Side-chain edits in a minibinder against a bacterial arrestin-like domain

The target is a bacterial arrestin-like N-terminal domain-containing protein.

Target sequence: MIGRVKKWLGIEGVKLELVLPETLEGTDRVLQGRVRLQSLNPQVVRRIRIILIERYSRGRGKEKLVDEYELGQVQLDHRLEVLPGEVRELPFELPFELVRSGIDDFGKRNLLFSGLAKAAKAINAVGSEFRVEAEAEVEGVALNPFDKKAIAIKG

Starting binder sequence: DDDELRRKAKQKARRIVKNLKKAGFKPKSDDALDDLEDSLSDALYKFRKARRSDDDYDDDDDYDEEYKFLRKFLLKEAKKAYKDQ

This is the structural model for those sequences.
């Protein structure tokens, strides 16, 4: 029982790691990265889902509102075995689309008004943060390994 | 927003329980399985809500903390729901 429960929970199983660029440009439309897989026990990965998420916050304190947007996703449908002592790396390309406020677009079209857009965001306590999340579907495992990492998107 | 967080937690809990069944988990009853899903959903929602209030995306350790939380929770609850002990 204990050994089977450890397998179900992914203990000593597949570890998933995202390898990402530090930043993306706001004009980029594809995130290029890699996923790295390691395991202390032989396991089979069936699929890896990778999602780019924007966390948009507005407000202050207890009344702070947080919305999250999926900017893009990709699924790697490669069934592969991960063996002890092995490091498997898979490249991925993730098409994405930025969600922009009208204030940000207005500021970009007019250099004079870009300062107004920044001021309006500061007054409204608006902020955007980006992250990539990945999850691997592993045969015989109930708690799939996953990783997330922050990424900066300029512009 | 809270509704989205609850929906995502419920969705993840459902997937985890579904994967448990595929991996050979044999619950004591159908009710035990439903109870596990509900408690997991609620626990994950509360965990994620507390972390969202902190607003820090430090590094991989934050995601590792959710994984450790889920692992610890399921290890405890599997003892309650596991048919063959």
């Amino acid at each position: 029982m204990i050994g089977r429960v450890k397998k179900w929970l992914g203990i000593e199983g597949v570890k998933l790691e995202l390898v990402l660029p530090e930043t993306l440009e706001g004009t980029d439309r594809v995130l290029q990265g890699r996923v790295r897989l390691q395991s202390l026990n032989p396991q089979v990965v069936r699929r890896i889902r990778i999602i780019l998420i924007e966390r948009y916050s507005r407000g202050r304190g207890k009344e702070k509102l947080v919305d999250e947007y999926e900017l893009g996703q990709v699924q790697l449908d490669h069934r592969l075995e991960v063996l002890p002592g092995e490091v498997r790396e898979l490249p991925f390309e993730l098409p994405f689309e930025l969600v922009r406020s009208g204030i940000d677009d207005f500021g970009k079209r007019n250099l004079l008004f870009s300062g107004l857009a920044k001021a309006a965001k500061a007054i409204n306590a608006v902020g955007s943060e980006f992250r990539v999340e990945a999850e691997a579907e592993v045969e015989g495992v109930a708690l799939n390994p996953f990783d997330k990492k922050a990424i900066a998107i300029k512009g | 927003d809270d509704d989205e967080l609850r929906r995502k937690a419920k969705q993840k809990a459902r997937r985890i329980v579904k994967n448990l069944k595929k991996a050979g988990f044999k619950p004591k009853s159908d009710d035990a399985l439903d109870d596990l899903e509900d408690s997991l959903s609620d626990a994950l929602y509360k965990f994620r809500k507390a972390r969202r209030s902190d607003d820090d995306y430090d590094d991989d350790d934050d995601y590792d903390e959710e994984y450790k939380f889920l692992r610890k929770f399921l290890l405890k609850e599997a003892k309650k729901a596991y048919k063959d002990q």

All structures and outcomes here are computer predictions of binding, not measurements.

1. The first candidate edits the starting binder, the initial baseline, with D1S/R52A/Y67F/Y82M. Y67, in the third helix, hydrogen-bonds to the backbone of target L9 and lies against target L143, P145 and F146. Y82, in the tail, touches target M1 and W8, while D1 and R52 have no lasting contact. The predicted effect is neutral, and the baseline stays. F67 keeps the ring contacts without the hydrogen bond, suggesting that the hydroxyl is dispensable; M82 finds no steady partner.

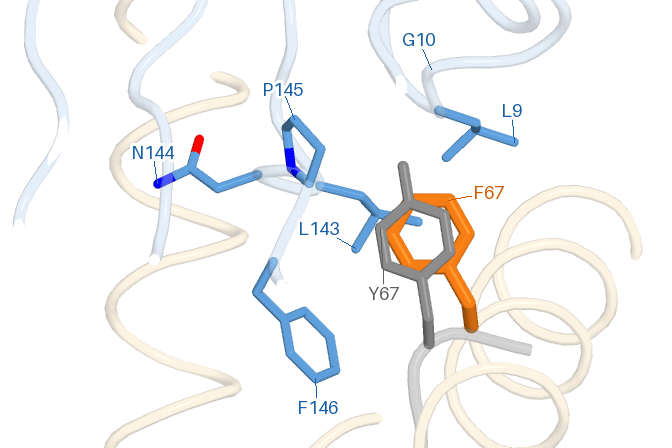
Y67F near target L9, L143, P145 and F146, with the old side chain gray, the new one orange and target residues blue. Throughout, dashed lines are the polar contacts of just the one model drawn; a bond that most other predictions lack is treated as absent in the text.

2. N19F/Y67R/L75K/Y82L again replaces both tyrosines, along with N19, which meets target A142 from the first helix, and L75, which meets target L9 from the third. The candidate is predicted to destabilize the complex greatly. No reliable binding arrangement emerges, so the cause is uncertain, but two positive charges facing largely nonpolar surface may be costly.

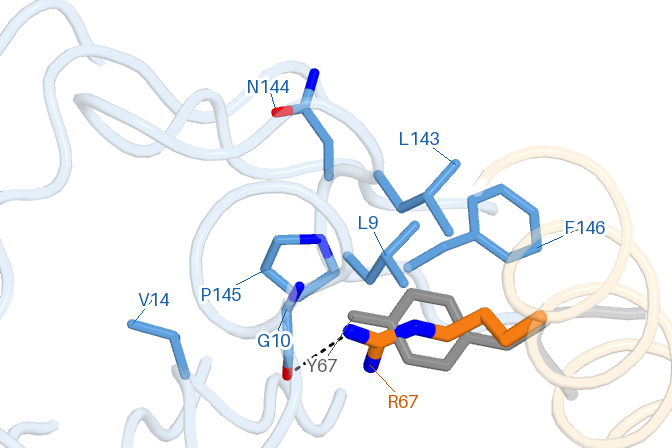
Y67R beside target L9, L143, P145 and F146.

3. In N19V/R52F/Y63E/E66L, the outgoing N19 touches target A142, Y63 touches target F146 and K148, and E66 touches target F146; R52 is free. The predicted effect is strongly negative. The binder cannot be placed with confidence, and none of the four edits can be singled out.

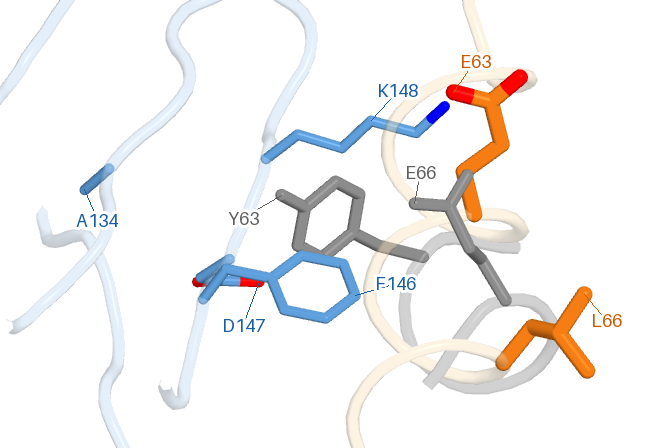
Y63E/E66L laid onto the baseline pose, near target F146 and K148.

4. D60Y/Y63R/R71Q/K79L alters the third helix. D60 grazes target K148, Y63 rests against target F146 and K148, R71 touches target I11 and hydrogen-bonds to the backbone of target G10, and K79 is unengaged. These edits are predicted to stabilize the complex greatly, and all enter the baseline.

The binder settles into a new position. R63 forms salt bridges with target E133 and E135 while still touching target F146. Y60 reaches target R131 and A150 and makes a backbone hydrogen bond with target K148. Q71 bonds to the backbone of target L9, and L79 meets target I2. Binder D59 also pairs with target R55, and binder L75 gains target V5. Matched charges at one end of the helix and nonpolar contact at the other probably share the credit.

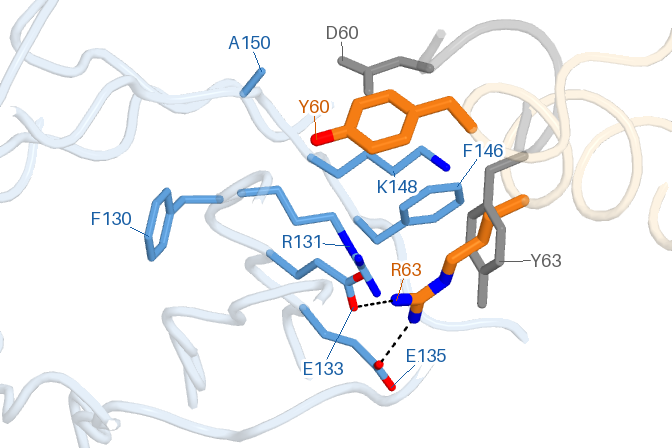
Y63R/D60Y near target R131, E133, E135, F146 and K148, with the old binder laid onto the new pose.

5. R63E/L79K reverses the charge that pairs with target E133 and E135 and replaces the leucine on target I2. This is expected to hurt. E63 forms a salt bridge with target K148 but sits close to the like charge of target E133, and K79 only brushes target I2. Repulsion and lost nonpolar contact plausibly outweigh the new pairing.

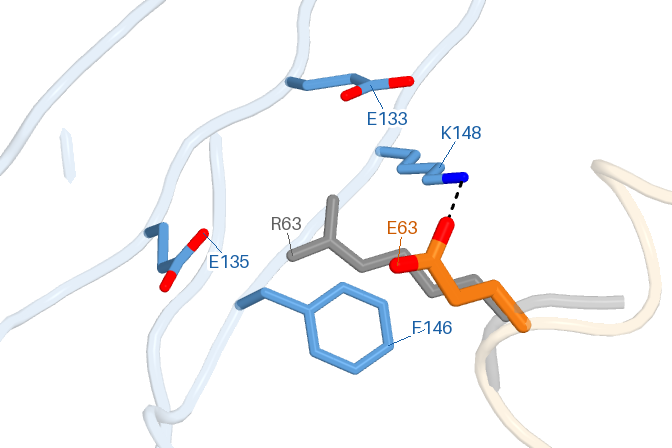
R63E among target E133, E135, F146 and K148.

6. The next candidate is L20M/F25W/R63Q/L79M. L20 touches target A142, F25 in the following loop touches target W8, R63 pairs with the target glutamates, and L79 touches target I2. The predicted effect is negative. M20, W25 and M79 all keep their partners, whereas Q63 moves to target D147. Loss of the glutamate salt bridges is a likely cause, since glutamine has no charge to offer.

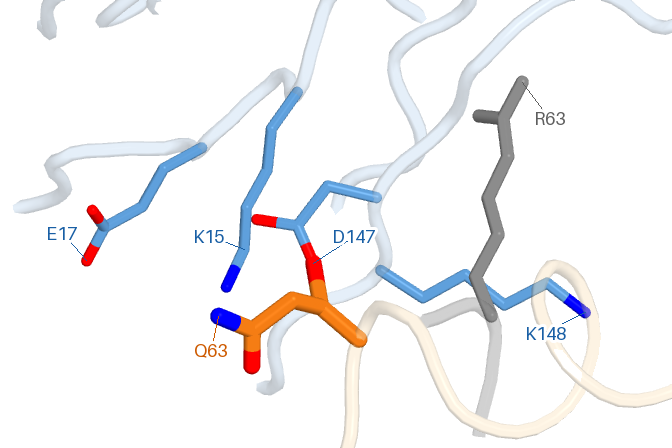
R63Q near target D147 and K148, with the old binder laid onto the new pose.

7. R63E/Y67R/L75K/Y82F replaces the glutamate-pairing arginine, the ring on target L143, P145 and F146, the leucine on target V5 and L9, and the tyrosine on target M1 and W8. Together the edits are predicted to destabilize the complex. R67 hydrogen-bonds to the target backbone at G10, L143 and N144, but E63 has no salt bridge, K75 hardly reaches target L9, and F82 loses target M1. The added hydrogen bonds apparently cannot repay these losses.

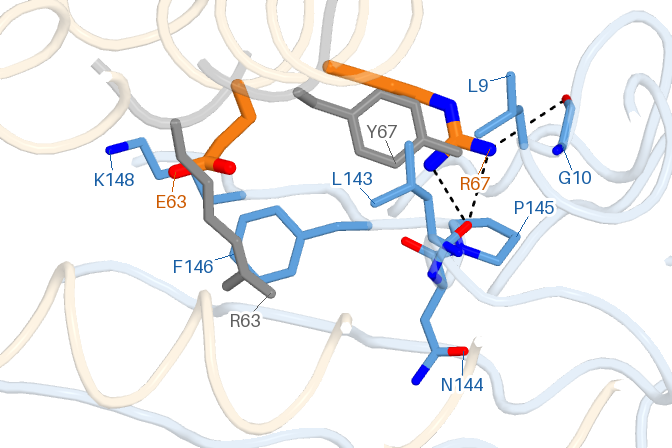
Y67R/R63E near target G10, L143, N144, F146 and K148.

8. R63H/Y67N/L70P/L74Y runs along the third helix, where R63 meets the target glutamates and Y67, L70 and L74 all touch target L143, with L74 also on target L9. It is expected to hurt badly. No dependable complex is modelled. Proline lacks the backbone NH that a helix needs, so P70 may distort this whole binding face.

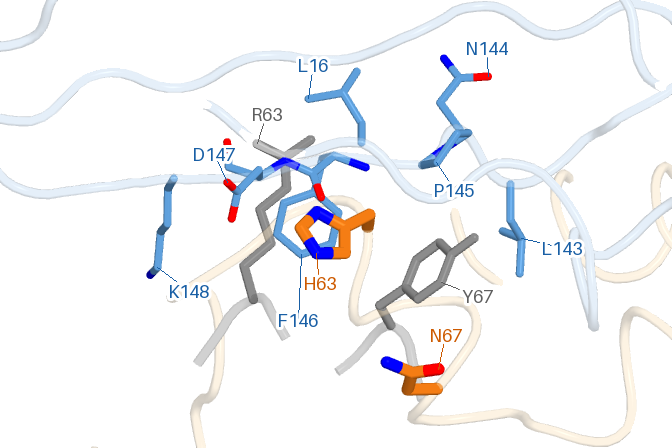
Y67N/R63H laid onto the baseline pose, near target L143, P145, F146 and K148.

9. With F25L/Y45F/Y67Q/L75K, the residues replaced are F25 on target W8, Y67 on target L143, P145 and F146, L75 on target V5 and L9, and Y45, which makes no steady contact from the second helix. The predicted effect is negative. The binder moves; L25 keeps target W8, but Q67 loses target P145 and K75 only skims target L9 and I11. Polar side chains probably cover these nonpolar patches poorly.

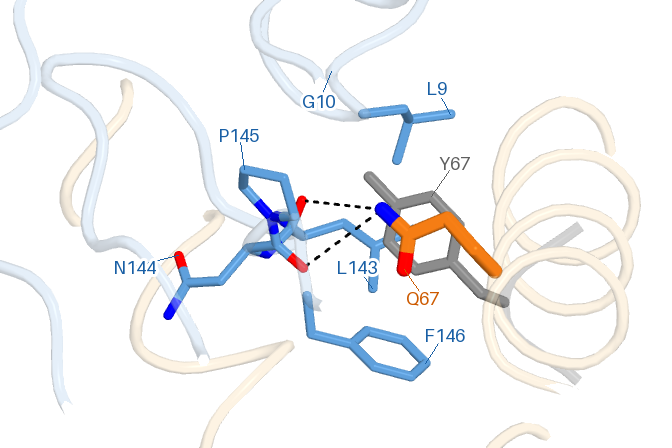
Y67Q beside target L143, P145 and F146.

10. A23G/D59N/R63K/Y67F edits A23, which nestles against target W8 and G140, and D59, which pairs with target R55, together with the glutamate-pairing R63 and the Y67 ring beside target F146. The candidate is expected to hurt. In a displaced binder, G23 keeps only its backbone hydrogen bond to target W8, N59 disengages, and K63 pairs with target D147 instead. F67 retains the ring contacts. Positive charge alone may not suffice at 63, where arginine's broad tip can span neighboring carboxylates.

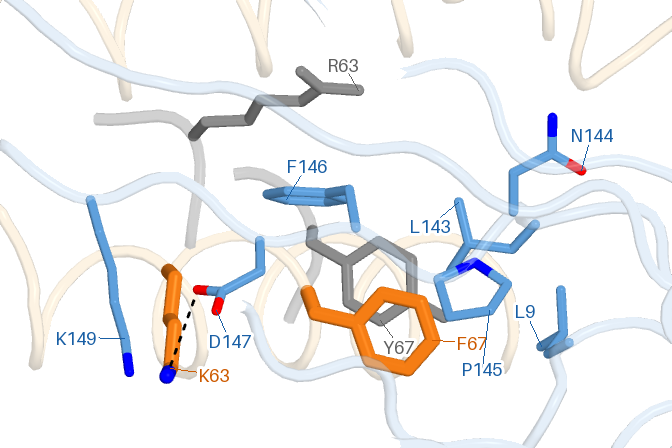
Y67F/R63K near target L143, P145, F146 and D147.

11. In N19Q/L20V/F25N/L74Y, the original N19 and L20 touch target A142, F25 touches target W8, and L74 touches target L9 and L143. A large destabilization of the complex is predicted. With no trustworthy placement to inspect, one can only infer that V20 and N25 offer too little nonpolar surface, or that Y74 is too bulky.

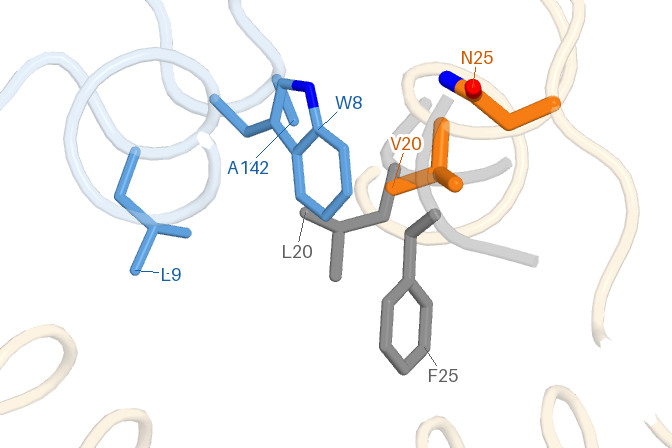
F25N/L20V laid onto the baseline pose, near target W8, L9 and A142.

12. N19V/Y82M replaces the asparagine on target A142 and the tyrosine on target M1 and W8. The predicted effect is positive, and both edits join the baseline. The new residues keep the same partners, and binder Q71 gains target L143. Valine may suit the small nonpolar alanine better than an amide does. Both edits appeared earlier without a gain, in candidates 3 and 1 respectively, so their value seems to depend on context.

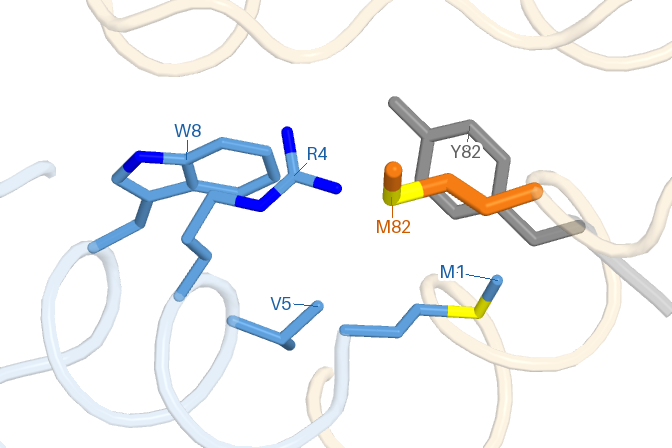
Y82M beside target M1, V5 and W8.

13. V19I/D58K/D64P/L70N changes V19 on target A142, D58 at the fringe of target R55, D64 on target F146 and L70 on target L143. It is predicted to destabilize the complex severely. The binder has no well-defined placement. A proline within the third helix and a polar amide facing leucine are both plausible causes.

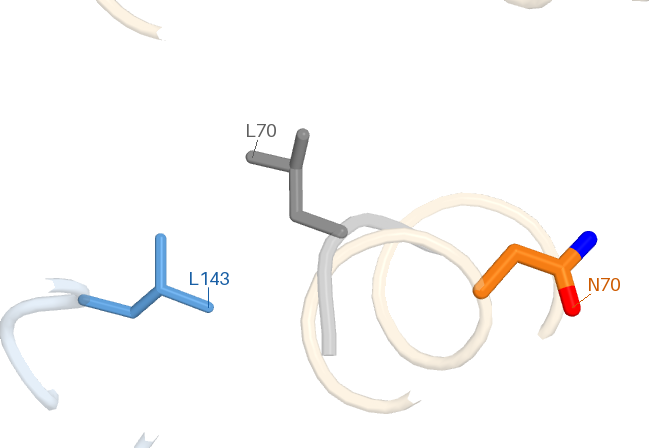
L70N laid onto the baseline pose, beside target L143.

14. Next comes Y57E/R63N/Y67L/M82L. Y57 has no steady partner, R63 pairs with the target glutamates, Y67 lies on target L143 and F146, and M82 on target M1 and W8. The predicted effect is negative and large. N63 hydrogen-bonds to target D147 and the backbone of target K148, L67 keeps its partners, and L82 loses target W8. Again, hydrogen bonds seem a poor exchange for the arginine's salt bridges.

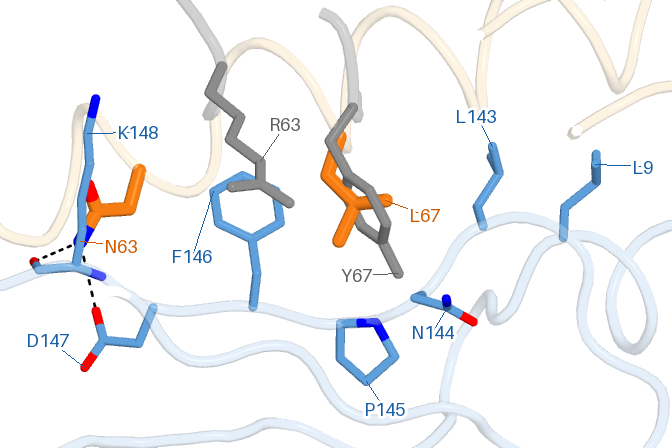
Y67L/R63N near target L143, F146, D147 and K148.

15. F25L/Y45F/D64K/Y67H replaces F25 on target W8, the unengaged Y45, D64 on target F146, and Y67 on target L143 and F146. The set is expected to help, and it becomes the baseline. L25 and H67 keep their partners, K64 only grazes target F146, and binder M82 gains target V5, while binder Y60 loses its backbone hydrogen bond. These small changes do not clearly explain the gain. Because F25L/Y45F also appeared in candidate 9, it is not a dependable source of improvement by itself.

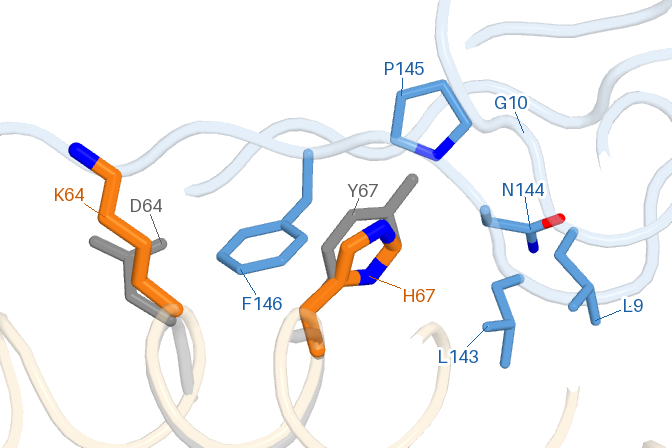
Y67H/D64K near target L143, P145 and F146.

16. V19L/Y57F/D59N/H67S edits V19 on target A142 and H67 on target L143 and F146. It also changes Y57, now against target R55 and V66, and D59, now paired with target K148. This is expected to hurt considerably. L19 keeps its partner, but F57 disengages, and N59 and S67 make only glancing contact. Losing both a salt bridge and the ring over target L143 and F146 probably accounts for much of the decline.

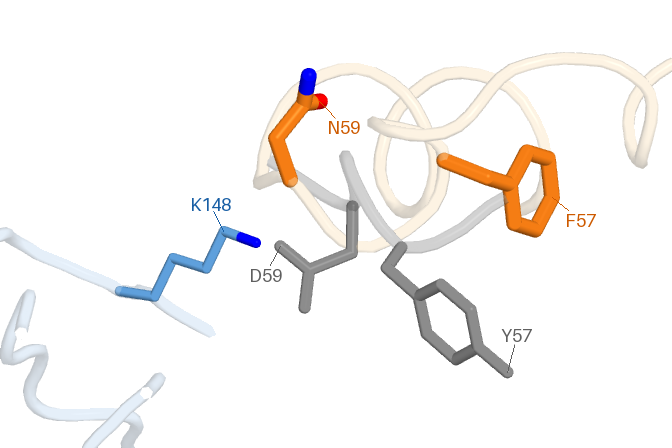
Y57F/D59N near target K148, with the old binder laid onto the new pose.

17. In L20I/Y57W/D59E/R63M, the outgoing L20 touches target W8 and A142, and Y57 touches target R55 and V66; D59 and R63 pair with target K148 and E135, respectively. The predicted effect is strongly negative. As the binder repositions, I20 loses target A142, W57 disengages, E59 switches to target R55, and M63 lies on target F146 and K148 without a salt bridge. Binder I16 and L70 both leave target L143, suggesting that the central nonpolar contact loosens.

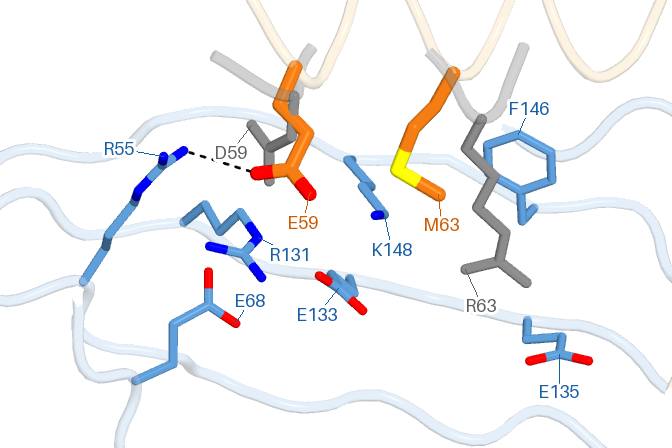
R63M/D59E near target R55, E135, F146 and K148.

18. Y57F/D61N/L74A/M82G changes Y57 on target R55 and V66, the unengaged D61, L74 on target L9, and M82 on target V5 and W8. The edits are predicted to destabilize the complex. A74 still touches target L9, but F57 again has no steady partner and G82 merely brushes target M1. The smaller side chains likely leave the target's N-terminal helix less well covered.

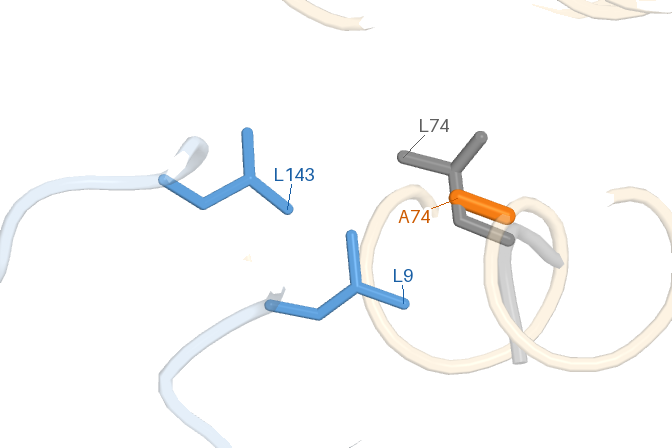
L74A near target L9 and L143.

19. A23V/Q71S/L74V/L75F alters the residues around that helix. A23 meets target W8 and G140, Q71 bonds to the backbone of target L9 and touches target I11 and L143, L74 meets target L9, and L75 meets target I2 and V5. The candidate is expected to hurt greatly. No credible complex is obtained; V23 and F75 may crowd the interface, and serine may be too short to replace glutamine.

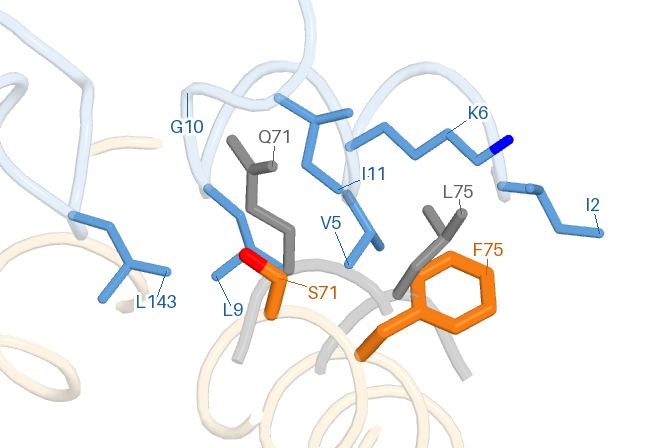
L75F/Q71S near target I2, V5, L9 and I11.

The best design is candidate 15, which carries N19V/F25L/Y45F/D60Y/Y63R/D64K/Y67H/R71Q/K79L/Y82M. Its interface is modelled with confidence, and it is predicted to bind far better than the starting design.

Final sequence: DDDELRRKAKQKARRIVKVLKKAGLKPKSDDALDDLEDSLSDALFKFRKARRSDDDYDDYDDRKEEHKFLQKFLLKEALKAMKDQ

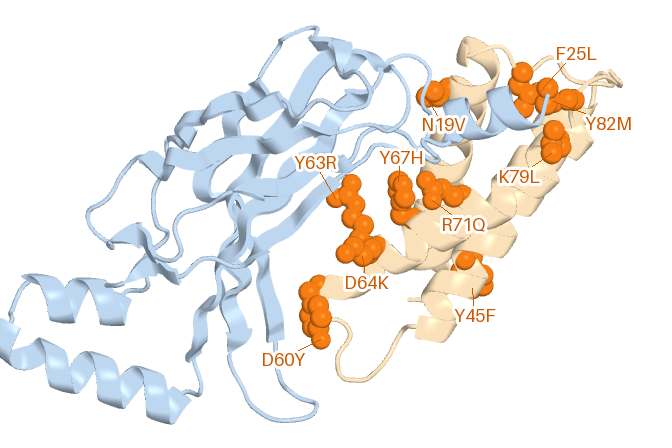
The final complex, with the target pale blue, the binder pale orange and side chains that differ from the start as orange spheres.

The predictions favor a binder that covers two adjoining nonpolar surfaces, although edits made in groups leave each preference an inference. On the target's N-terminal helix, I2, V5, W8 and L9 are best met by leucines at binder positions 20, 74, 75 and 79, a nonpolar residue at 25 and methionine at 82. A small alanine at binder position 23 fits beside target W8, and glutamine at 71 reaches the backbone of target L9. Around target A142, L143 and F146, the favored binder residues are I16, a compact V19, L70 and a flat ring at 67, histidine or tyrosine.

At the polar edge, the predictions favor binder R63 facing target E133 and E135; every candidate that replaces this arginine fares worse. Binder D59 and Y60 lie against target K148, and binder Y57 against target R55 and V66. The changes to avoid are proline in the third helix, lysine at binder position 75 or 79, resizing the side chain at 23 or 74, removing the ring at 67, and trading the salt bridges or nonpolar contacts for extra hydrogen bonds.